The target is a PemK-like, MazF-like toxin of a type II toxin-antitoxin system from Bacillota.

Target sequence: MKPEPNYIYTIKDKFFVEYPDPSLKFNKGGGRPHYYAFEDKENDQILWMIPMSTKIEKFEAILKNREEQKKPKDIAHVCTVGNRKSAFVIQDMFPVTKDYILDNYRIKGEPLKLLEKKDIQAINGKAERIHSLIKKGKRFAKHQVDTQGIENSLNEKLKKDQIRKLKFAQKQNMDR

Starting minibinder sequence: DEEDEQVRRFERFLRRFKEFLEDDDDDDDAEDLLEFLMRMFRFVYENGNRRLRRAFERFIRQVFQ

The predicted pose of the binder on its target:
Amino acid sequence: MKPEPNYIYTIKDKFFVEYPDPSLKFNKGGGRPHYYAFEDKENDQILWMIPMSTKIEKFEAILKNREEQKKPKDIAHVCTVGNRKSAFVIQDMFPVTKDYILDNYRIKGEPLKLLEKKDIQAINGKAERIHSLIKKGKRFAKHQVDTQGIENSLNEKLKKDQIRKLKFAQKQNMDR
Amino acid sequence: DEEDEQVRRFERFLRRFKEFLEDDDDDDDAEDLLEFLMRMFRFVYENGNRRLRRAFERFIRQVFQ
Repeated sequence: MKPEPNYIYTIKDKFFVEYPDPSLKFNKGGGRPHYYAFEDKENDQILWMIPMSTKIEKFEAILKNREEQKKPKDIAHVCTVGNRKSAFVIQDMFPVTKDYILDNYRIKGEPLKLLEKKDIQAINGKAERIHSLIKKGKRFAKHQVDTQGIENSLNEKLKKDQIRKLKFAQKQNMDR
Repeated sequence: DEEDEQVRRFERFLRRFKEFLEDDDDDDDAEDLLEFLMRMFRFVYENGNRRLRRAFERFIRQVFQ
């Protein structure tokens, strides 16, 4: 499948098994929704995902506390998607490759997509700022996903796959 | 070698999880933590080798002693 930004996806259990992290929650029931924010600028096979949560009061309290402390509120965004309120937990964004995406997250059989331009712009702006902090190795939350470790491993897997594909293509040319 | 890397990632995760538990005094995520532990137990039981099982058992003793 070809993932498209602003759609919501479920992630294969194998991702969370291979990259266990206290800041990343395992799937429940039919799988947890994850918002596909953007491709990585340096590697278009790396997709940045933002987990979604129904714990609205928790994240509203966190955002209120940050506002009171004059701290940036980039770590989360609360809005309605598919007539349900959801928290986009931007602080926990993480990279995947498309082979870890299980399926579209669906409501009544329809793929869920974020449609409100104001919310898309808010989430993408916050995600780009958090992504910039991630790339700089800056701390922005008490507990952060080990995104550097995950990204390094994904990049090494992609390099190994590319080498294997080149060797296979060379063998096919020789056997002609 | 892939098994060795899996064990190292798992041990790093357990260390970070223990730190997460120790630093998080006022968290209403008890259900998420329990589910997380149950999923990790299932992972170790179904997919783990003896080294992963021993690592998880040491972790459980440290947390619930």

Each effect rests on a model's prediction of the complex, so structures and outcomes alike are computed, not measured.

The first mutant, D32→A in the binder's second helix, is less likely to bind than the starting design, by the model. Neither version settles into a reliable position on the target, so contacts cannot explain the loss of predicted binding. The starting sequence remains the working design.

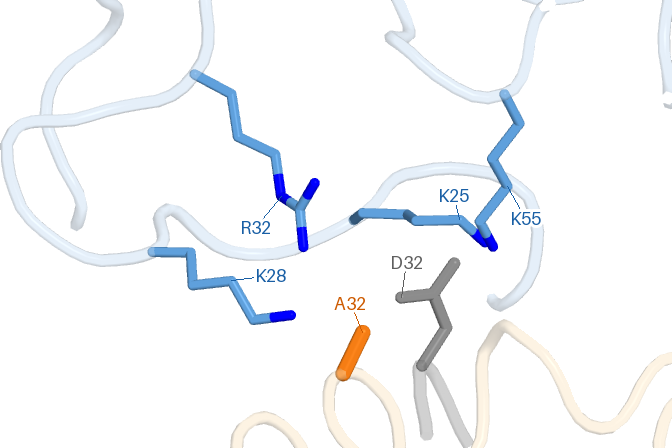
D32→A near target K25, K28, R32 and K55, with the old side chain in gray, the new one in orange and target residues in blue, as in all close-ups. Only one of the repeated predictions is pictured each time, with dashes for its possible hydrogen bonds; a bond that most other predictions lack is treated as absent in the text.

With F10→H in the first helix, predicted affinity is much higher. The binder, which had no dependable placement, now has one: H10 hydrogen-bonds to the backbone of target V17 and rests against target P20. Histidine keeps a flat ring for packing but adds nitrogens that can pair with an exposed backbone, which may be what fixes the binder in place. This mutant becomes the working design.

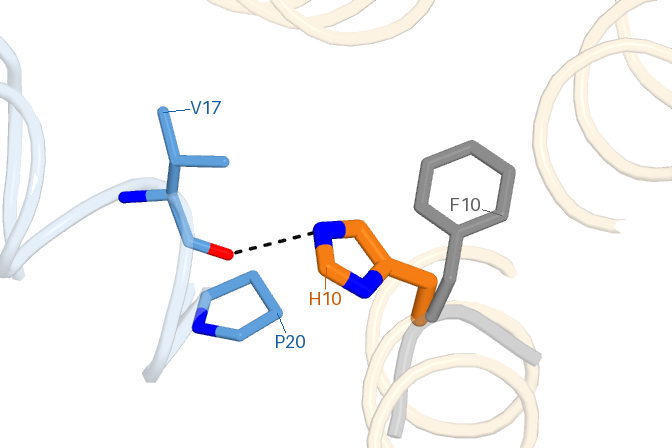
F10→H beside target V17 and P20.

F20→K + F36→Y, in the first and second helices respectively, makes the binder more likely to bind, by the model. K20 lies against target P22 and H143 just as the phenylalanine did, presumably using the hydrocarbon part of its side chain. F36 made only packing contacts, along target D21, P22 and L24 to F26. Y36 packs against target F16, P20, L24 and F26, and also hydrogen-bonds to the backbone of F16 and D21. Nearby, binder D32 gains salt bridges to target K25 and R32. The tyrosine hydroxyl is an appealing explanation, but this mutant cannot separate the two substitutions. Both are carried forward.

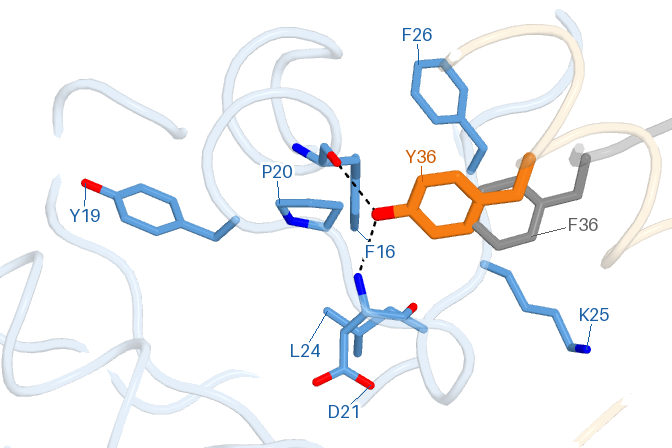
F36→Y among target F16, P20, D21, L24 and F26.

Predicted affinity is much lower for Q6→R + F17→Y, both in the first helix. Q6 hydrogen-bonded to the backbone of target E18, whereas R6 finds no lasting partner. Y17 makes fuller contact with target P22 than the phenylalanine did, but binder L33 loses its hold on that proline, and binder Y36 loses its bond to the backbone of target F16. Either substitution could be responsible, and neither is kept.

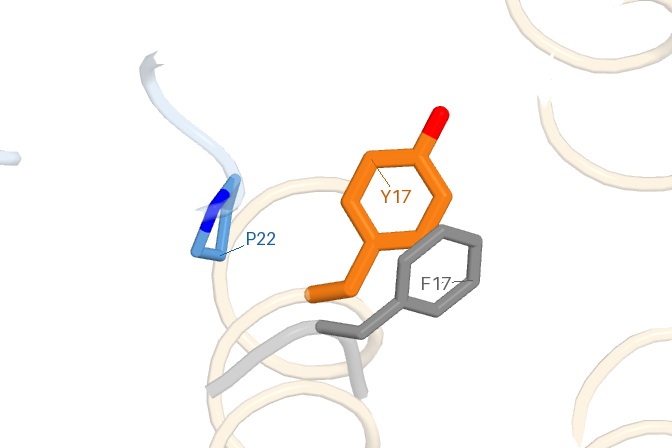
F17→Y next to target P22.

The mutant M40→K, in the second helix, is far less likely to bind, by the model. Methionine lay against target V17 and P20. Lysine gives up that packing for a hydrogen bond to the backbone of target F16, and binder D32 loses its salt bridges to target K25, K28 and R32. A charged group is probably costly to bury on this nonpolar patch, even with a hydrogen bond in return. M40 stays.

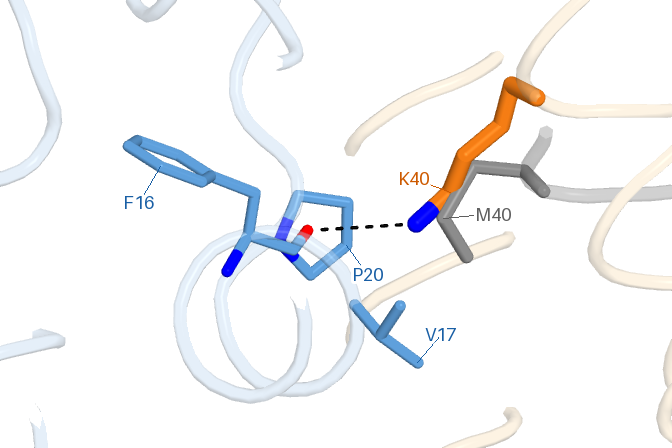
M40→K near target F16, V17 and P20.

E2→D, at the start of the first helix, leaves predicted affinity about the same. The glutamate only grazed target K160, and the shorter aspartate forms a salt bridge with it. An ion pair at an exposed helix end competes with water, which may be why it adds so little. The working design is unchanged.

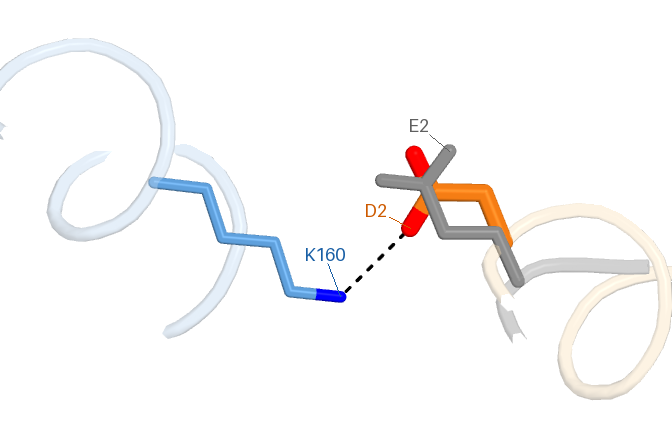
E2→D beside target K160.

For D29→W + Y36→F, both in the second helix, predicted affinity is much lower. D29 had only a marginal contact with target K55, and W29 has no consistent contact at all. The greater visible change is at position 36, where phenylalanine loses the bonds to the backbone of target F16 and D21, along with nearly all the packing, and merely brushes target F26. This suggests that the hydroxyl holds the ring in place, although the bulky tryptophan may share the blame. The pair is discarded.

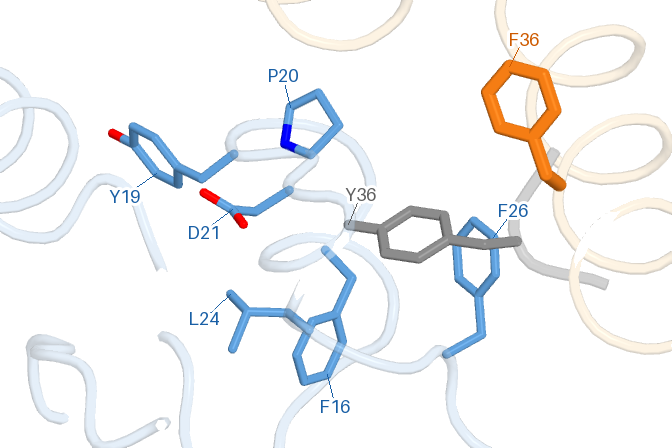
Y36→F among target F16, P20, D21, L24 and F26.

E2→D + R39→E is about as likely to bind as the working design, by the model. D2 again pairs with target K160. In the second helix, reversing the charge at position 39 removes a salt bridge to target D13 but preserves packing against target F26, while binder E35 picks up a salt bridge to target K28. Since E2→D alone made little difference, the bridge to D13 appears dispensable or easily compensated. Neither substitution is adopted.

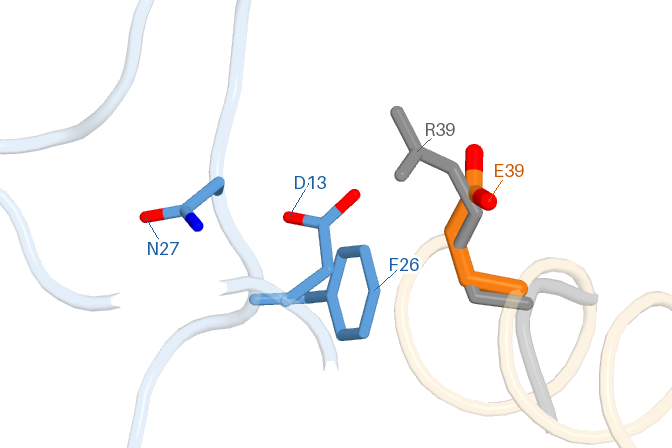
R39→E near target D13, F26 and N27.

F43→G, further along the second helix, gives much lower predicted affinity. The phenyl ring covered target V17, which glycine scarcely reaches. Binder L33 also leaves target P22, and binder D32 loses its bridges to target K25 and R32. Glycine both removes nonpolar surface and tends to destabilize helices, and either effect could account for the drop. The working design keeps F43.

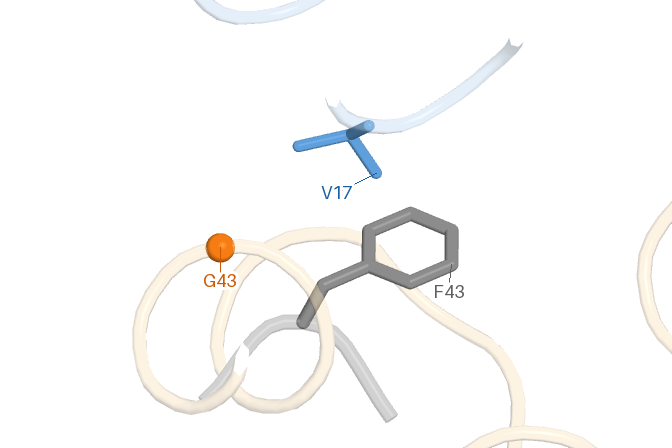
F43→G beside target V17.

With D23→K, late in the first helix, predicted affinity hardly moves. Aspartate formed a salt bridge with target K142 and a hydrogen bond with target H143, while lysine only skims both. Meanwhile, binder E5 gains a bridge to target K160 and binder Q6 a bond to the backbone of target V17. The contacts of D23 look well matched, yet they seem to be replaceable. The mutant is not taken forward.

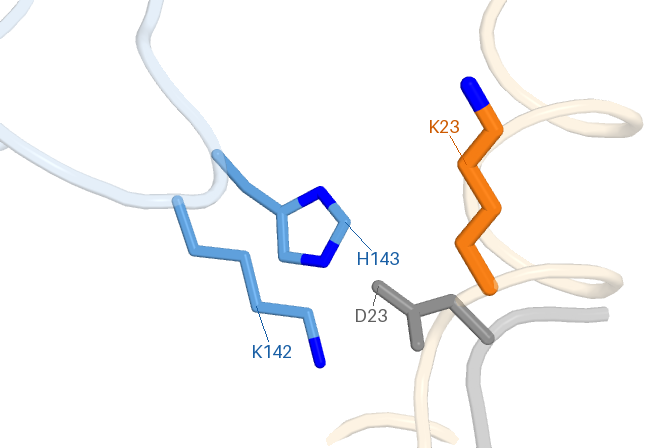
D23→K near target K142 and H143.

Q6→R on its own is less likely to bind, by the model. As before, the bond to the backbone of target E18 disappears and arginine makes no stable contact in its place. Glutamine's compact, neutral amide probably suits this stretch of backbone better than a long, charged side chain. The decline is smaller than for Q6→R + F17→Y, which suggests that F17→Y added to the damage in that pair. Q6 is retained.

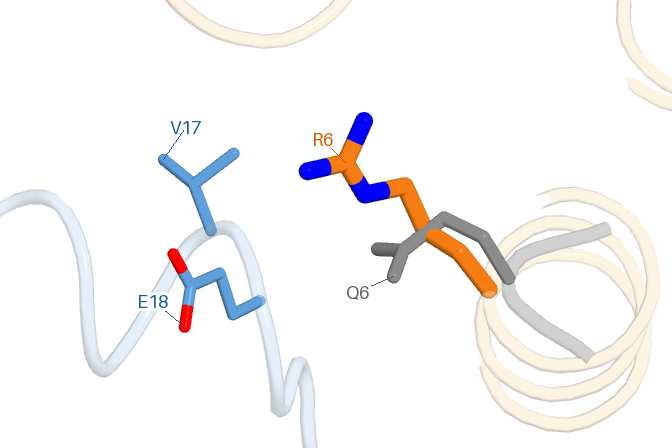
Q6→R beside target V17 and E18.

The model finds essentially no change in predicted affinity for D23→H. Like lysine, histidine trades the aspartate's salt bridge and hydrogen bond for glancing contact with target K142 and H143, and the same new contacts appear at binder E5 and Q6. With acidic, basic and aromatic side chains faring alike, position 23 looks permissive. The working design keeps its aspartate.

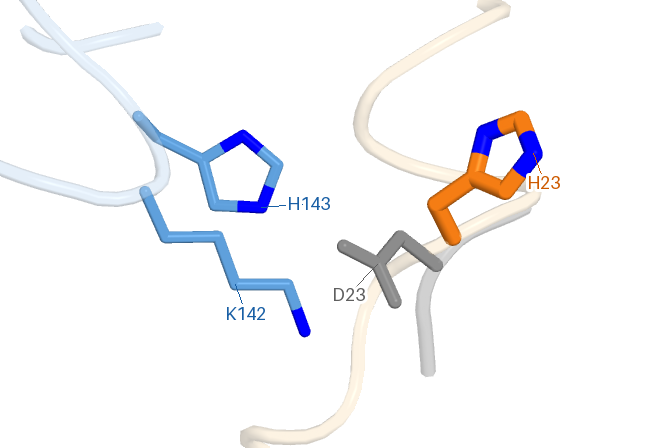
D23→H near target K142 and H143.

F43→W raises predicted affinity. Tryptophan sits on target V17 as phenylalanine did, and elsewhere binder Q6 now packs against target E18 and binder D23 against target H143. The larger ring probably covers the valine more completely. Taken with the glycine mutant, this points to a preference for nonpolar bulk at position 43. W43 joins the working design.

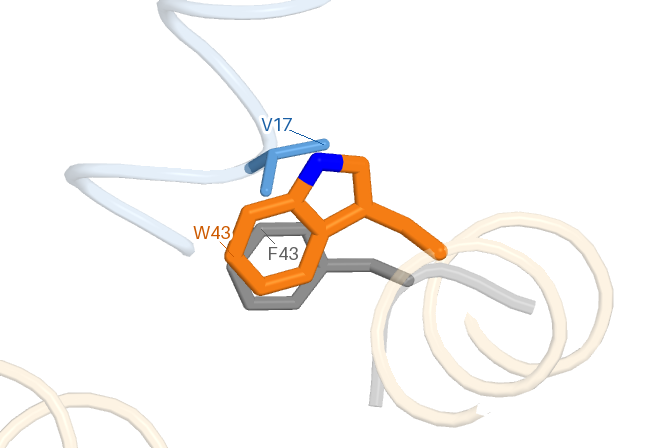
F43→W beside target V17.

R16→V, in the first helix, is neither more nor less likely to bind to any clear degree, by the model. Arginine made a salt bridge to target D21 and a hydrogen bond to the backbone of target Q144. Valine loses both but still packs against target P22, and binder R12, one helical turn away, takes over the pairing with D21. That stand-in may explain the tolerance. R16 remains.

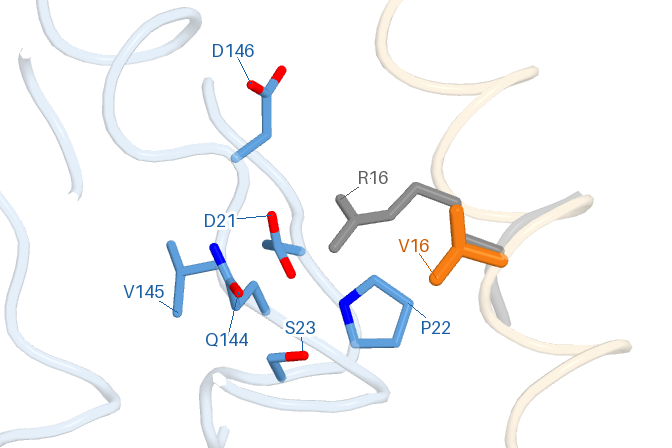
R16→V near target D21, P22 and Q144.

Predicted affinity is higher with M40→L. Leucine packs against the same target residues as methionine, V17 and P20, so the contacts alone do not explain the gain. It is branched and less flexible, and may fill the space at a smaller cost in lost motion. Along with the lysine mutant, this suggests that the site prefers a nonpolar side chain. L40 is carried forward.

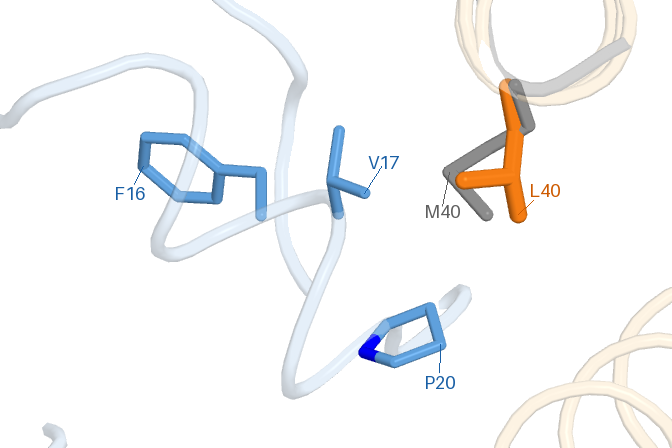
M40→L near target F16, V17 and P20.

F59→V, in the third helix, leaves the binder far less likely to bind, by the model. Neither residue makes sustained contact with the target, so the effect is presumably indirect. Binder D29 loses salt bridges to target K25 and K58, and binder D32 loses its bridge to target R32. The phenylalanine may support the packing of the binder's own helices, and valine is both smaller and less suited to a helix. F59 is kept.

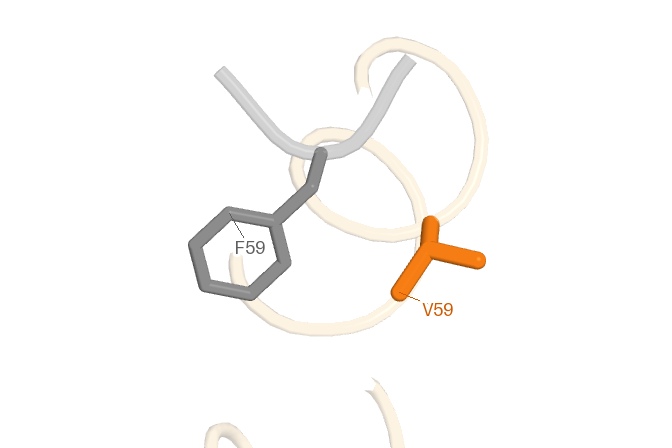
F59→V, with the old binder laid onto the new pose and no target residue close enough to be drawn.

With Y36→L, predicted affinity is lower. Tyrosine bonded to the backbone of target F16 and D21 while packing against target F16, P20 and L24 to F26. Leucine packs only against target P22 and F26, and its side chain cannot hydrogen-bond. This single substitution shows that Y36 itself matters to the prediction, probably through both its ring and its hydroxyl. The tyrosine stays.

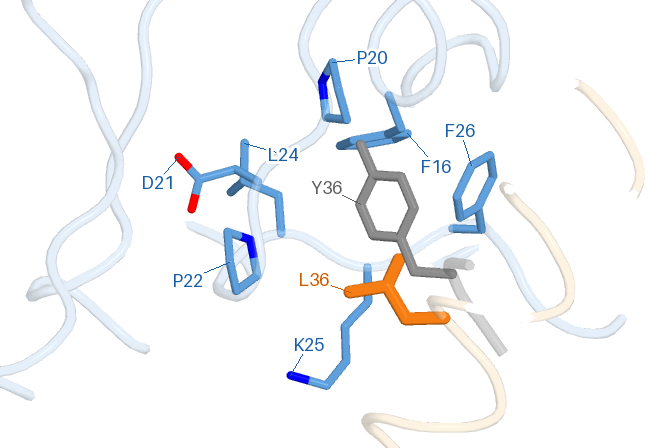
Y36→L among target F16, P20, D21, P22 and F26.

D29→S makes little difference to predicted affinity. In the current working design, D29 forms salt bridges with target K25 and K58, whereas serine makes only slight contact with target K55. Neighboring binder D28 steps in to pair with both K25 and K58, so this acidic stretch appears to have charges to spare. The substitution is not adopted.

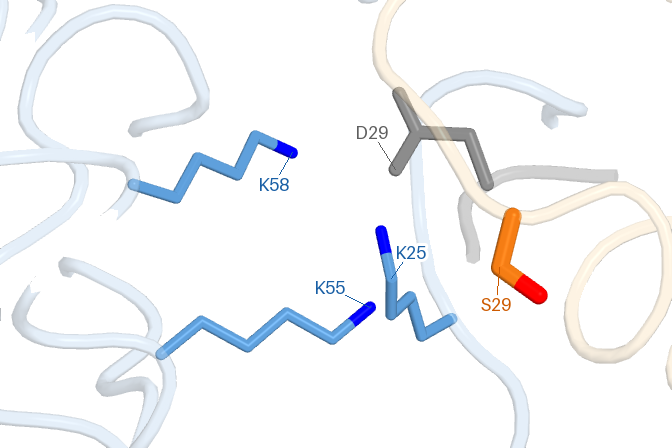
D29→S near target K25, K55 and K58.

The best design overall carries F10→H + F20→K + F36→Y + M40→L + F43→W. Its predicted affinity is much higher than that of the starting design, and its interface is modelled with confidence.

Final sequence: DEEDEQVRRHERFLRRFKEKLEDDDDDDDAEDLLEYLMRLFRWVYENGNRRLRRAFERFIRQVFQ

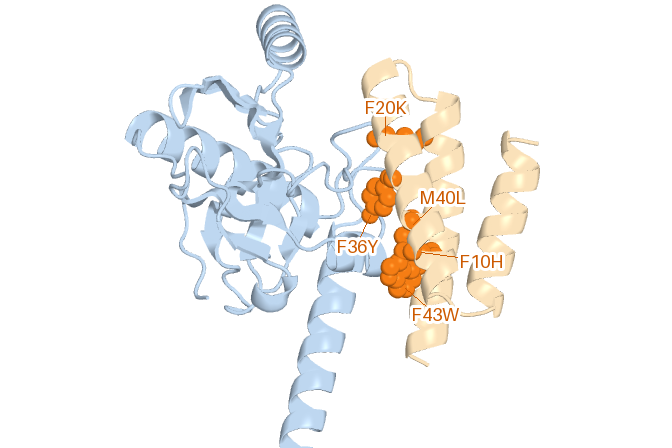
The whole final complex, with the target in pale blue, the binder in pale orange and the side chains that differ from the start as orange spheres.

The predictions favor a binder that grips the target's segment from F16 to F26 with its first two helices, combining nonpolar packing with hydrogen bonds to the target's backbone. On the binder, those bonds are best supplied by histidine at position 10, tyrosine at 36 and glutamine at 6. Around target V17 and P20, the model prefers leucine at binder position 40 and a large aromatic, tryptophan over phenylalanine, at 43. Binder F13, R16, K20 and L33 surround target P22, although position 16 also accepts valine.

Charged contacts look more negotiable. Binder positions 2, 23, 29 and 39 each tolerate the loss or gain of a salt bridge. Binder D32, which pairs with target K25, R32 and K55, deserves more caution, since it loses bridges in many of the mutants predicted to bind more weakly. The predictions argue against arginine at binder position 6, a positive charge at 40, glycine at 43, replacing Y36, and shrinking F59, which seems to matter from outside the interface.